# Nanobody substitutions against bleomycin resistance protein

The target is bacterial bleomycin resistance protein: MPLSEQRVIPALRITDYERSKAYYLDTLGFAVAWEHQFEANFPVFMSVVREGMQIYLTQHSGDCQAGSLVHFVIHDVDAWHKEFRDRGAKVTEAPNDDLGFRNMTITDPDGNQLRLMEPSSKED

Starting nanobody, numbered sequentially along the chain: QVQLVESGGGLVQAGGSLRLSCAASGSTFGIGYMGWYRQAPGKQRELVATIFSGGGTYYADSVKGRFTISRDNAKNTVYLQMNSLKPEDTAVYYCRHDVFDYRGPYIYWGQGTQVTVSS

In silico complex, binder last:
């Protein structure tokens, strides 16, 4: 595998498939890339993507624990904030400037934190 | 491509034991789940046991306490230890391996190995 194909995909623990799917899709604007369930009534593992940023959401208790933190480097944190507020997201830290970044924090229904950050603008 | 090769099936008397092996060849990376299914003549394929990448296991009620699934990650092999075999365990046993990458899950099946339990 070429080095240019290397990537990291973080996984977040979820406990309720329908609740989390609705939050990430309807509230946070992600789309489902794919889902996997080994059999009916087994834990679901799903991939969600927004603007090329991919994460996993897993019901499998052996994969990870809830309450994790993931950083997203995005363009225009304030525009995302407006969208999130309009859709009822749990914004636990409103946009603020810190250490050369504009940041905000969203919390999901299981207590996972999504920190969205924009590097300081330096030119045009 | 992943290929799965089952082995260890055969004819055994009721009360006996067999150990099935499923060796995966080819590139298998990322989060993977491995399991065993069986299909008796005229019946639907049923899940027997699953082992998840985090080490969790599942067993069908009909085999709990008699069958044990295990995994050797270094050999990329899953095992099914079948003890106290009964005639109703007679079936073709299939290995299943679900492999994930960023594009989605891929599901691989082996060709099957026959287990016949005579009374």

All structures and changes in binding reported here are computed predictions, not measurements.

## T50I + G104F + P105G

In the starting binder, T50 in CDR2 rests against target F38. In CDR3, G104 grazes target W34, and P105 lies against target W34 and H36.

Carrying these substitutions, the binder forms a weaker predicted interaction than the starting design, which remains the running best. The mutant has no reliable pose, so its contacts are unknown. Trading a rigid proline for glycine may loosen CDR3.

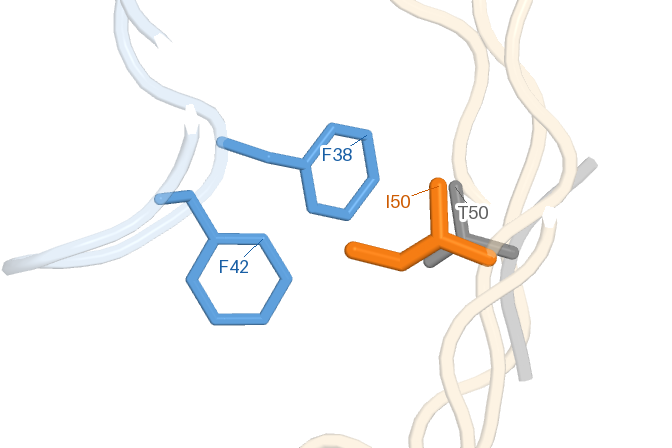
T50I near target F38 and F42, with the old side chain gray, the new one orange and target residues blue. Here and below, any dashes link polar atoms that lie close in one sampled model; the text goes by what most predictions agree on, which may be fewer bonds.

## Y33G + F52I + F100W

Binder Y33 in CDR1 touches target F38 and H60, binder F52 meets target F42 and H60, and binder F100 meets target W34 and H36.

Our model estimates that the combination diminishes binding. It cannot place the mutant with confidence, but removing the rings at 33 and 52 plausibly costs contact with this aromatic surface.

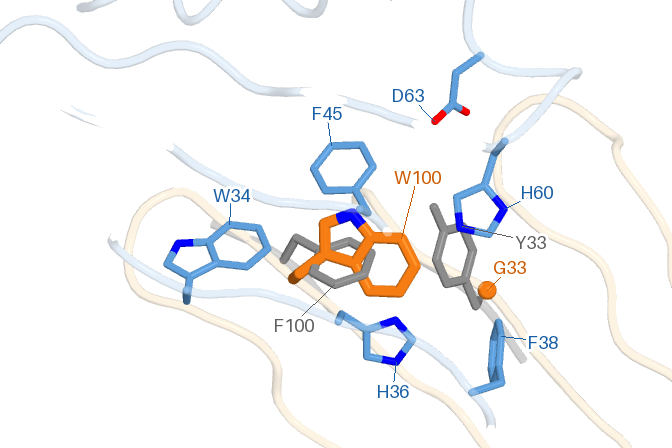
F100W and Y33G with target W34, H36, F38 and H60.

## D98P + F100I

Binder D98 hydrogen-bonds to target H36 and touches target F38, while binder F100 sits against target W34 and H36.

With this pair, the binder likely ranks below the running best. No dependable pose emerges. Proline cannot supply aspartate's side-chain hydrogen bond and restricts the backbone, either of which could hurt.

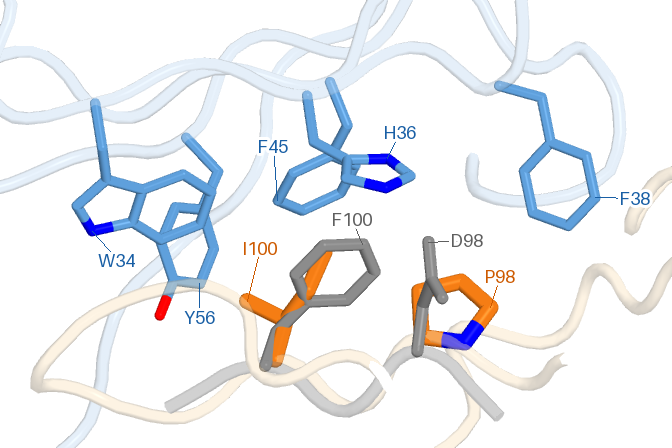
D98P and F100I with target W34, H36, F38 and F45.

## F100W + G104R + P105Y

Binder F100 and P105 both contact target W34 and H36, and binder G104 brushes target W34.

According to the structural model, these substitutions greatly decrease binding. The bound arrangement is uncertain. All three add bulk, which may crowd CDR3 or change its shape.

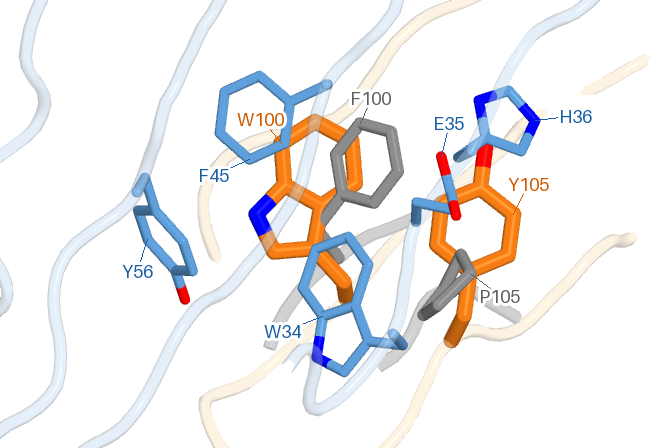
F100W and P105Y with target W34, E35, H36 and F45.

## R96Y + G104M

Binder R96 forms a salt bridge with target E39, lies against target F38 and hydrogen-bonds to its backbone. Binder G104 only skims target W34.

Introducing the pair lowers the binder's predicted affinity. The model settles on no clear pose. Tyrosine cannot replace the charge pairing with target E39, though filling the glycine position may also matter.

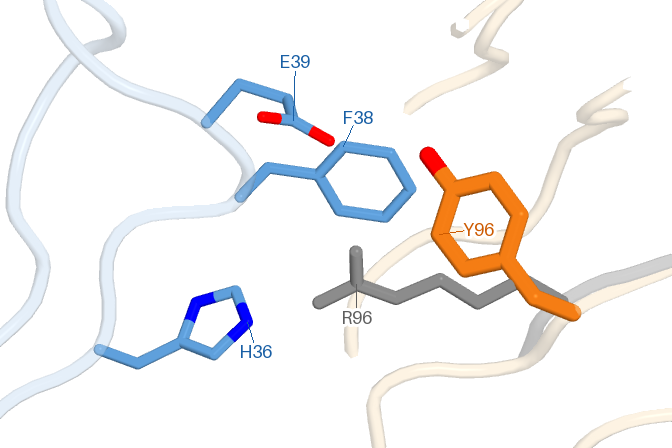
R96Y, laid onto the earlier design's pose, with target H36, F38 and E39.

## G54R + F100I

Binder G54 in CDR2 is in faint contact with target G62, and binder F100 rests on target W34 and H36.

Carrying both substitutions, the binder forms a stronger predicted interaction, and this mutant becomes the running best. R54 reaches target G62 and D63, hydrogen-bonding to the G62 backbone. I100 keeps the old partners and adds target F45. Arginine probably suits the acidic loop, and branched isoleucine the aromatic strand surface, but their contributions cannot be separated.

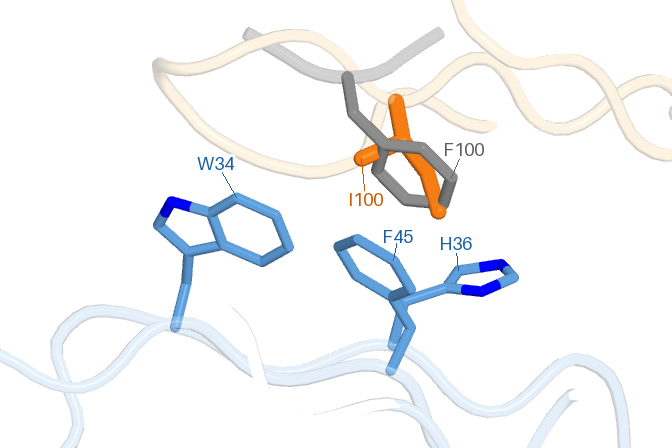
F100I with target W34, H36 and F45.

## F52Y + I100T

Binder F52 touches target F42 and H60, and binder I100 touches target W34, H36 and F45.

Our model estimates that this pair weakens binding. Y52 gains a hydrogen bond to target D63 but leaves target F42, while T100 loses target F45. The new polar bond apparently does not repay the lost hydrophobic contact.

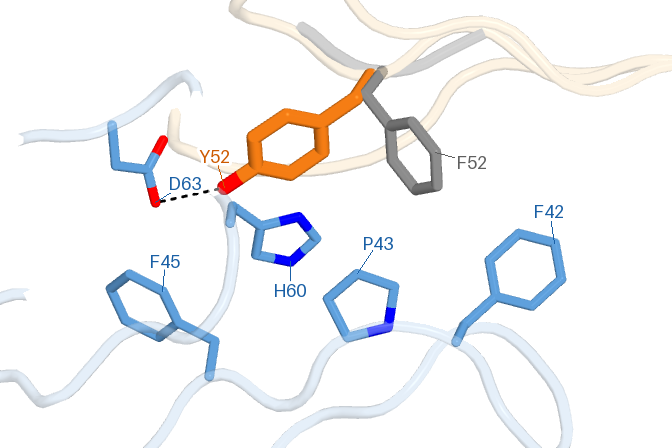
F52Y with target F42, H60 and D63.

## Y33F + G55S

Binder Y33 contacts target H36, F38 and H60, with a hydrogen bond to H60. Binder G55 has no lasting contact.

With these substitutions, the binder likely ranks above the running best, and both are carried forward. F33 keeps the ring contacts, and S55 takes over hydrogen bonding to target H60. Binder R54 also moves against that histidine as binder F52 leaves it. The small serine may be a better-placed polar partner than the tyrosine.

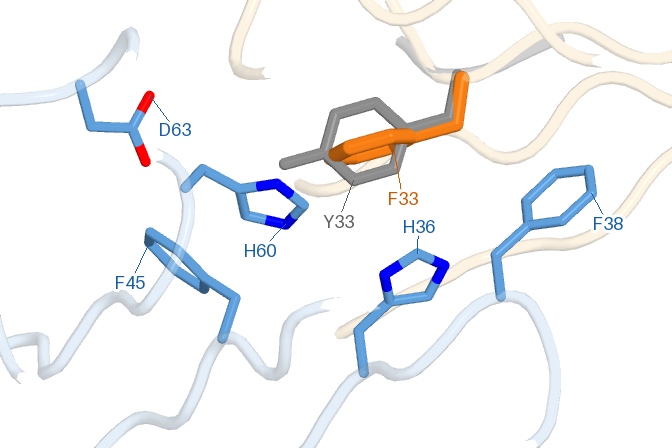
Y33F with target H36, F38 and H60.

## G30S + M34W + F52N

In the binder, G30 has no regular partner, M34 grazes target F38, and F52 lies against target F38 and F42.

According to the structural model, the three together decrease binding. Binder S30 and W34 add no contact, N52 disengages, and R54 loses target F45 and H60. A small polar residue at 52 probably leaves the target's phenylalanines poorly covered.

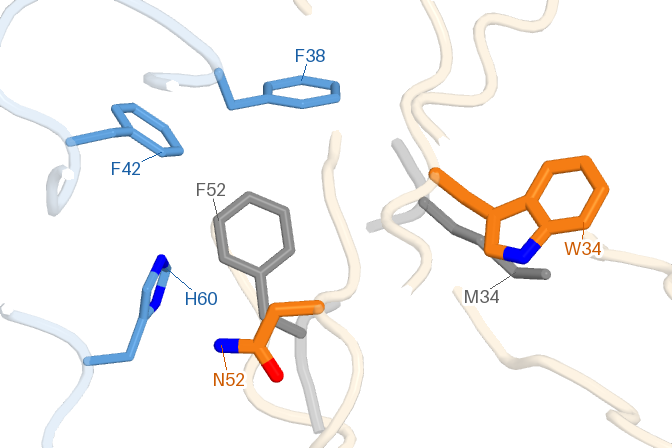
Binder F52N and M34W with target F38, F42 and H60.

## R54N + Y102V

Binder R54 touches target F45 and H60, forms a salt bridge with target D63 and shares a backbone hydrogen bond with target G62. Binder Y102 touches target R7, and its backbone bonds to target W34.

Introducing this pair lowers predicted affinity. N54 touches only target G62. V102 keeps the backbone bond and trades target R7 for I9. Losing arginine's reach and charge is the likelier cause.

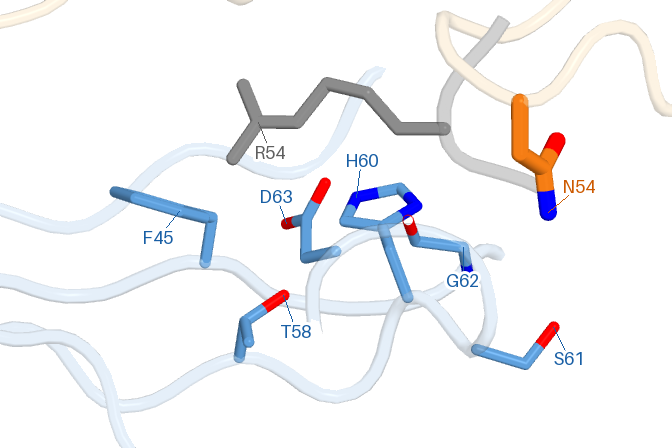
R54N with target F45, H60, G62 and D63.

## S55G + I100P

Binder S55 hydrogen-bonds to target H60, and binder I100 nestles against target W34, H36 and F45.

Carrying these substitutions, the binder forms a far weaker predicted interaction than the running best. No trustworthy pose is found. Glycine removes the bonding hydroxyl, and proline may distort CDR3.

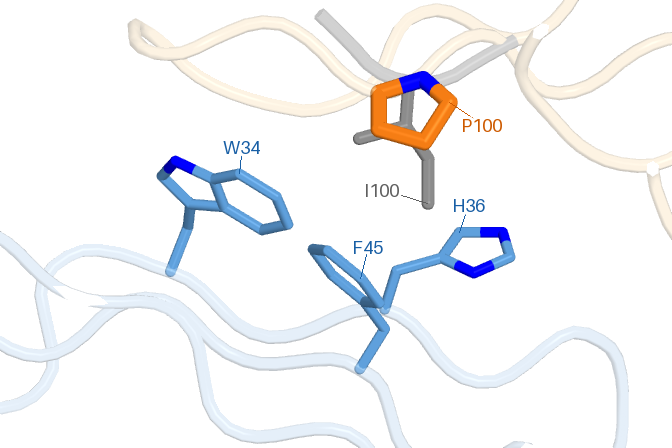
I100P with target W34, H36 and F45.

## F52M + Y58N + I100A

Binder F52 covers target F38 and F42, binder Y58 also meets target F42, and binder I100 spans target W34, H36 and F45.

Our model estimates that the combination sharply diminishes binding. M52 moves to target F45, H60 and D63, while binder R54 loses target F45 and H60. N58 touches target F42 and P43, and A100 retains only target W34. Shrinking three hydrophobic side chains probably costs more than new CDR1 contacts with target F45 and Y56 return.

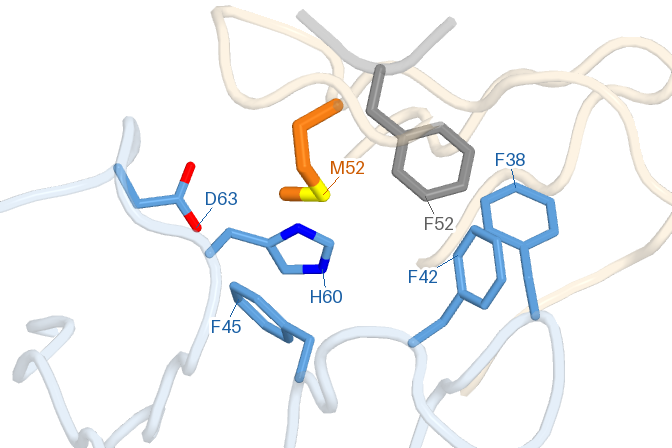
F52M with target F38, F42, F45, H60 and D63.

## R54L + Y58N + I100V

Binder R54 pairs with target D63 and touches the surrounding loop. Binder Y58 rests on target F42, and binder I100 on target W34, H36 and F45.

With these substitutions, the binder likely ranks below the running best. The pose shifts: L54 loses steady contact, V100 misses target F45, and binder F52 leaves target F38 and F42. N58 touches target F42 and P43. Uncharged leucine may fail to anchor CDR2, although the other substitutions could share the cost.

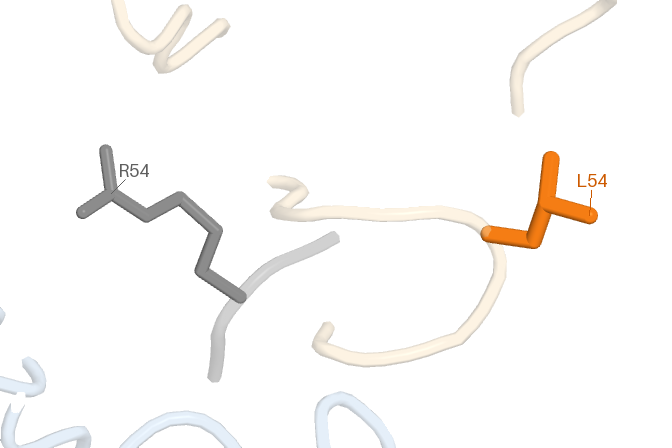
R54L, with the old binder laid onto the new pose and no target residue near enough to draw.

## T28S + Y102L + R103E

Binder T28 has no persistent contact. Binder Y102 touches target R7 and bonds through its backbone to target W34, which binder R103 merely brushes.

According to the structural model, these substitutions increase binding, making this mutant the running best. L102 keeps the backbone bond but loses target R7, while S28 and E103 remain peripheral. The contacts do not explain the gain.

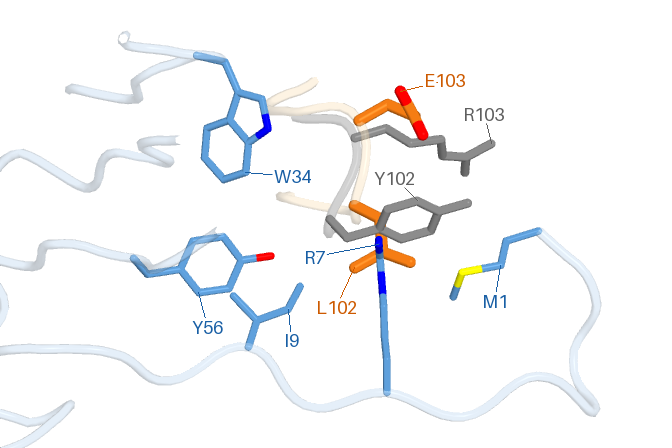
Y102L and R103E with target R7, I9 and W34.

## F33Y + I100F

Binder F33 contacts target H36, F38 and H60, and binder I100 contacts target W34, H36 and F45.

Introducing the two starting residues again lowers predicted affinity. Y33 regains its hydrogen bond to target H60, while F100 touches target W34 and F45 but not H36. Isoleucine may fit this patch better, or the hydroxyl at 33 may be a poor addition now that binder S55 can bond to the same histidine.

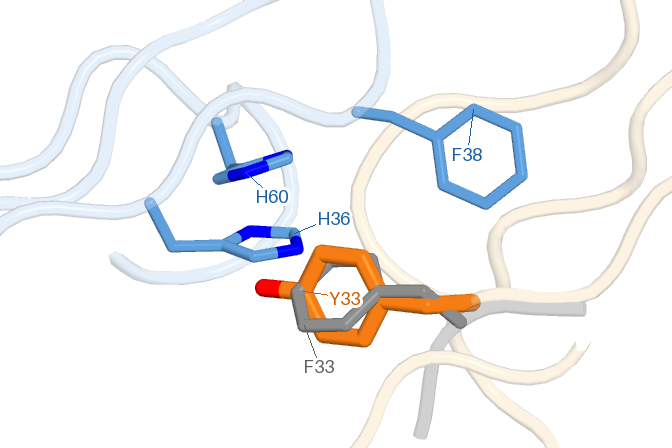
F33Y with target H36, F38 and H60.

## F52W + D101E

Binder F52 sits against target F38 and F42, and binder D101 skims target W34.

Carrying this pair, the binder forms a weaker predicted interaction than the running best. W52 touches target F42, P43 and H60 but gives up F38, while E101 stays marginal. The larger ring seems to fit less well between the target's phenylalanines.

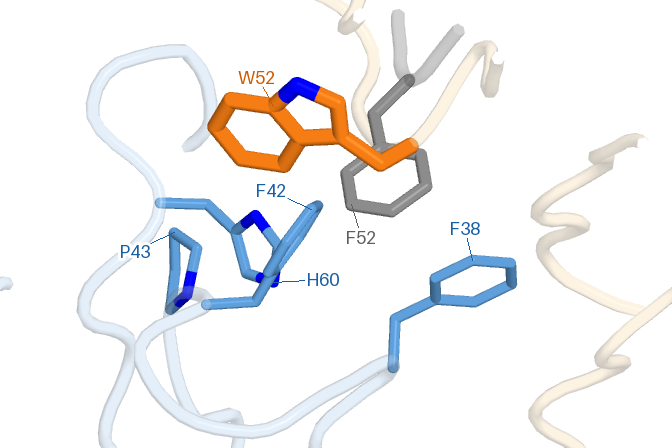
F52W with target F38, F42, P43 and H60.

## R54Y + S55N

Binder R54 engages target F45, H60, G62 and D63, and binder S55 hydrogen-bonds to target H60.

Our model estimates that the pair reduces binding. Y54 bonds to target H60 and touches target G62, but the salt bridge is gone, N55 disengages, and binder F52 loses target F38. Tyrosine apparently cannot stand in for arginine and serine together.

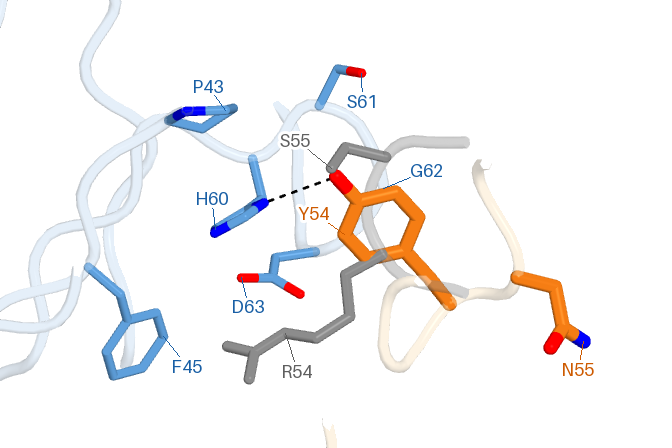
R54Y and S55N with target H60, G62 and D63.

## What the target wants

The best design carries T28S + Y33F + G54R + G55S + F100I + Y102L + R103E. Its predicted binding is far better than that of the starting design, and its interface is modelled with confidence.

Final sequence: QVQLVESGGGLVQAGGSLRLSCAASGSSFGIGFMGWYRQAPGKQRELVATIFSRSGTYYADSVKGRFTISRDNAKNTVYLQMNSLKPEDTAVYYCRHDVIDLEGPYIYWGQGTQVTVSS

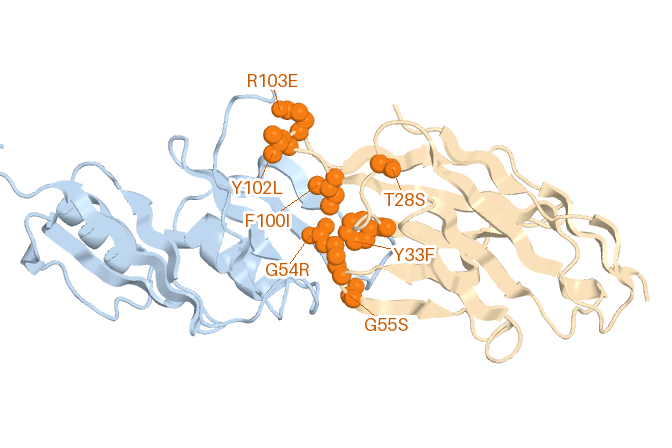
The final complex, with the target pale blue, the binder pale orange and side chains that differ from the start as orange spheres.

The predictions favor hydrophobic cover for the target's exposed rings. Binder F33, F52 and Y58, helped by Y37, L47 and T50, surround target F38 and F42. Binder I100 spans target W34, H36 and F45, with P105 alongside.

They also favor well-placed polar partners: binder R54 for target D63 and G62, S55 for target H60, R96 and Y37 for target E39, and D98 for target H36. Binder position 102 holds target W34 through its backbone and needs no ring.

Every mutant combines substitutions, so individual preferences are inferences. The predictions argue against replacing binder F52, removing the charge at 54 or 96, shrinking I100, putting proline at 98 or 100, and adding bulk at 104 or 105.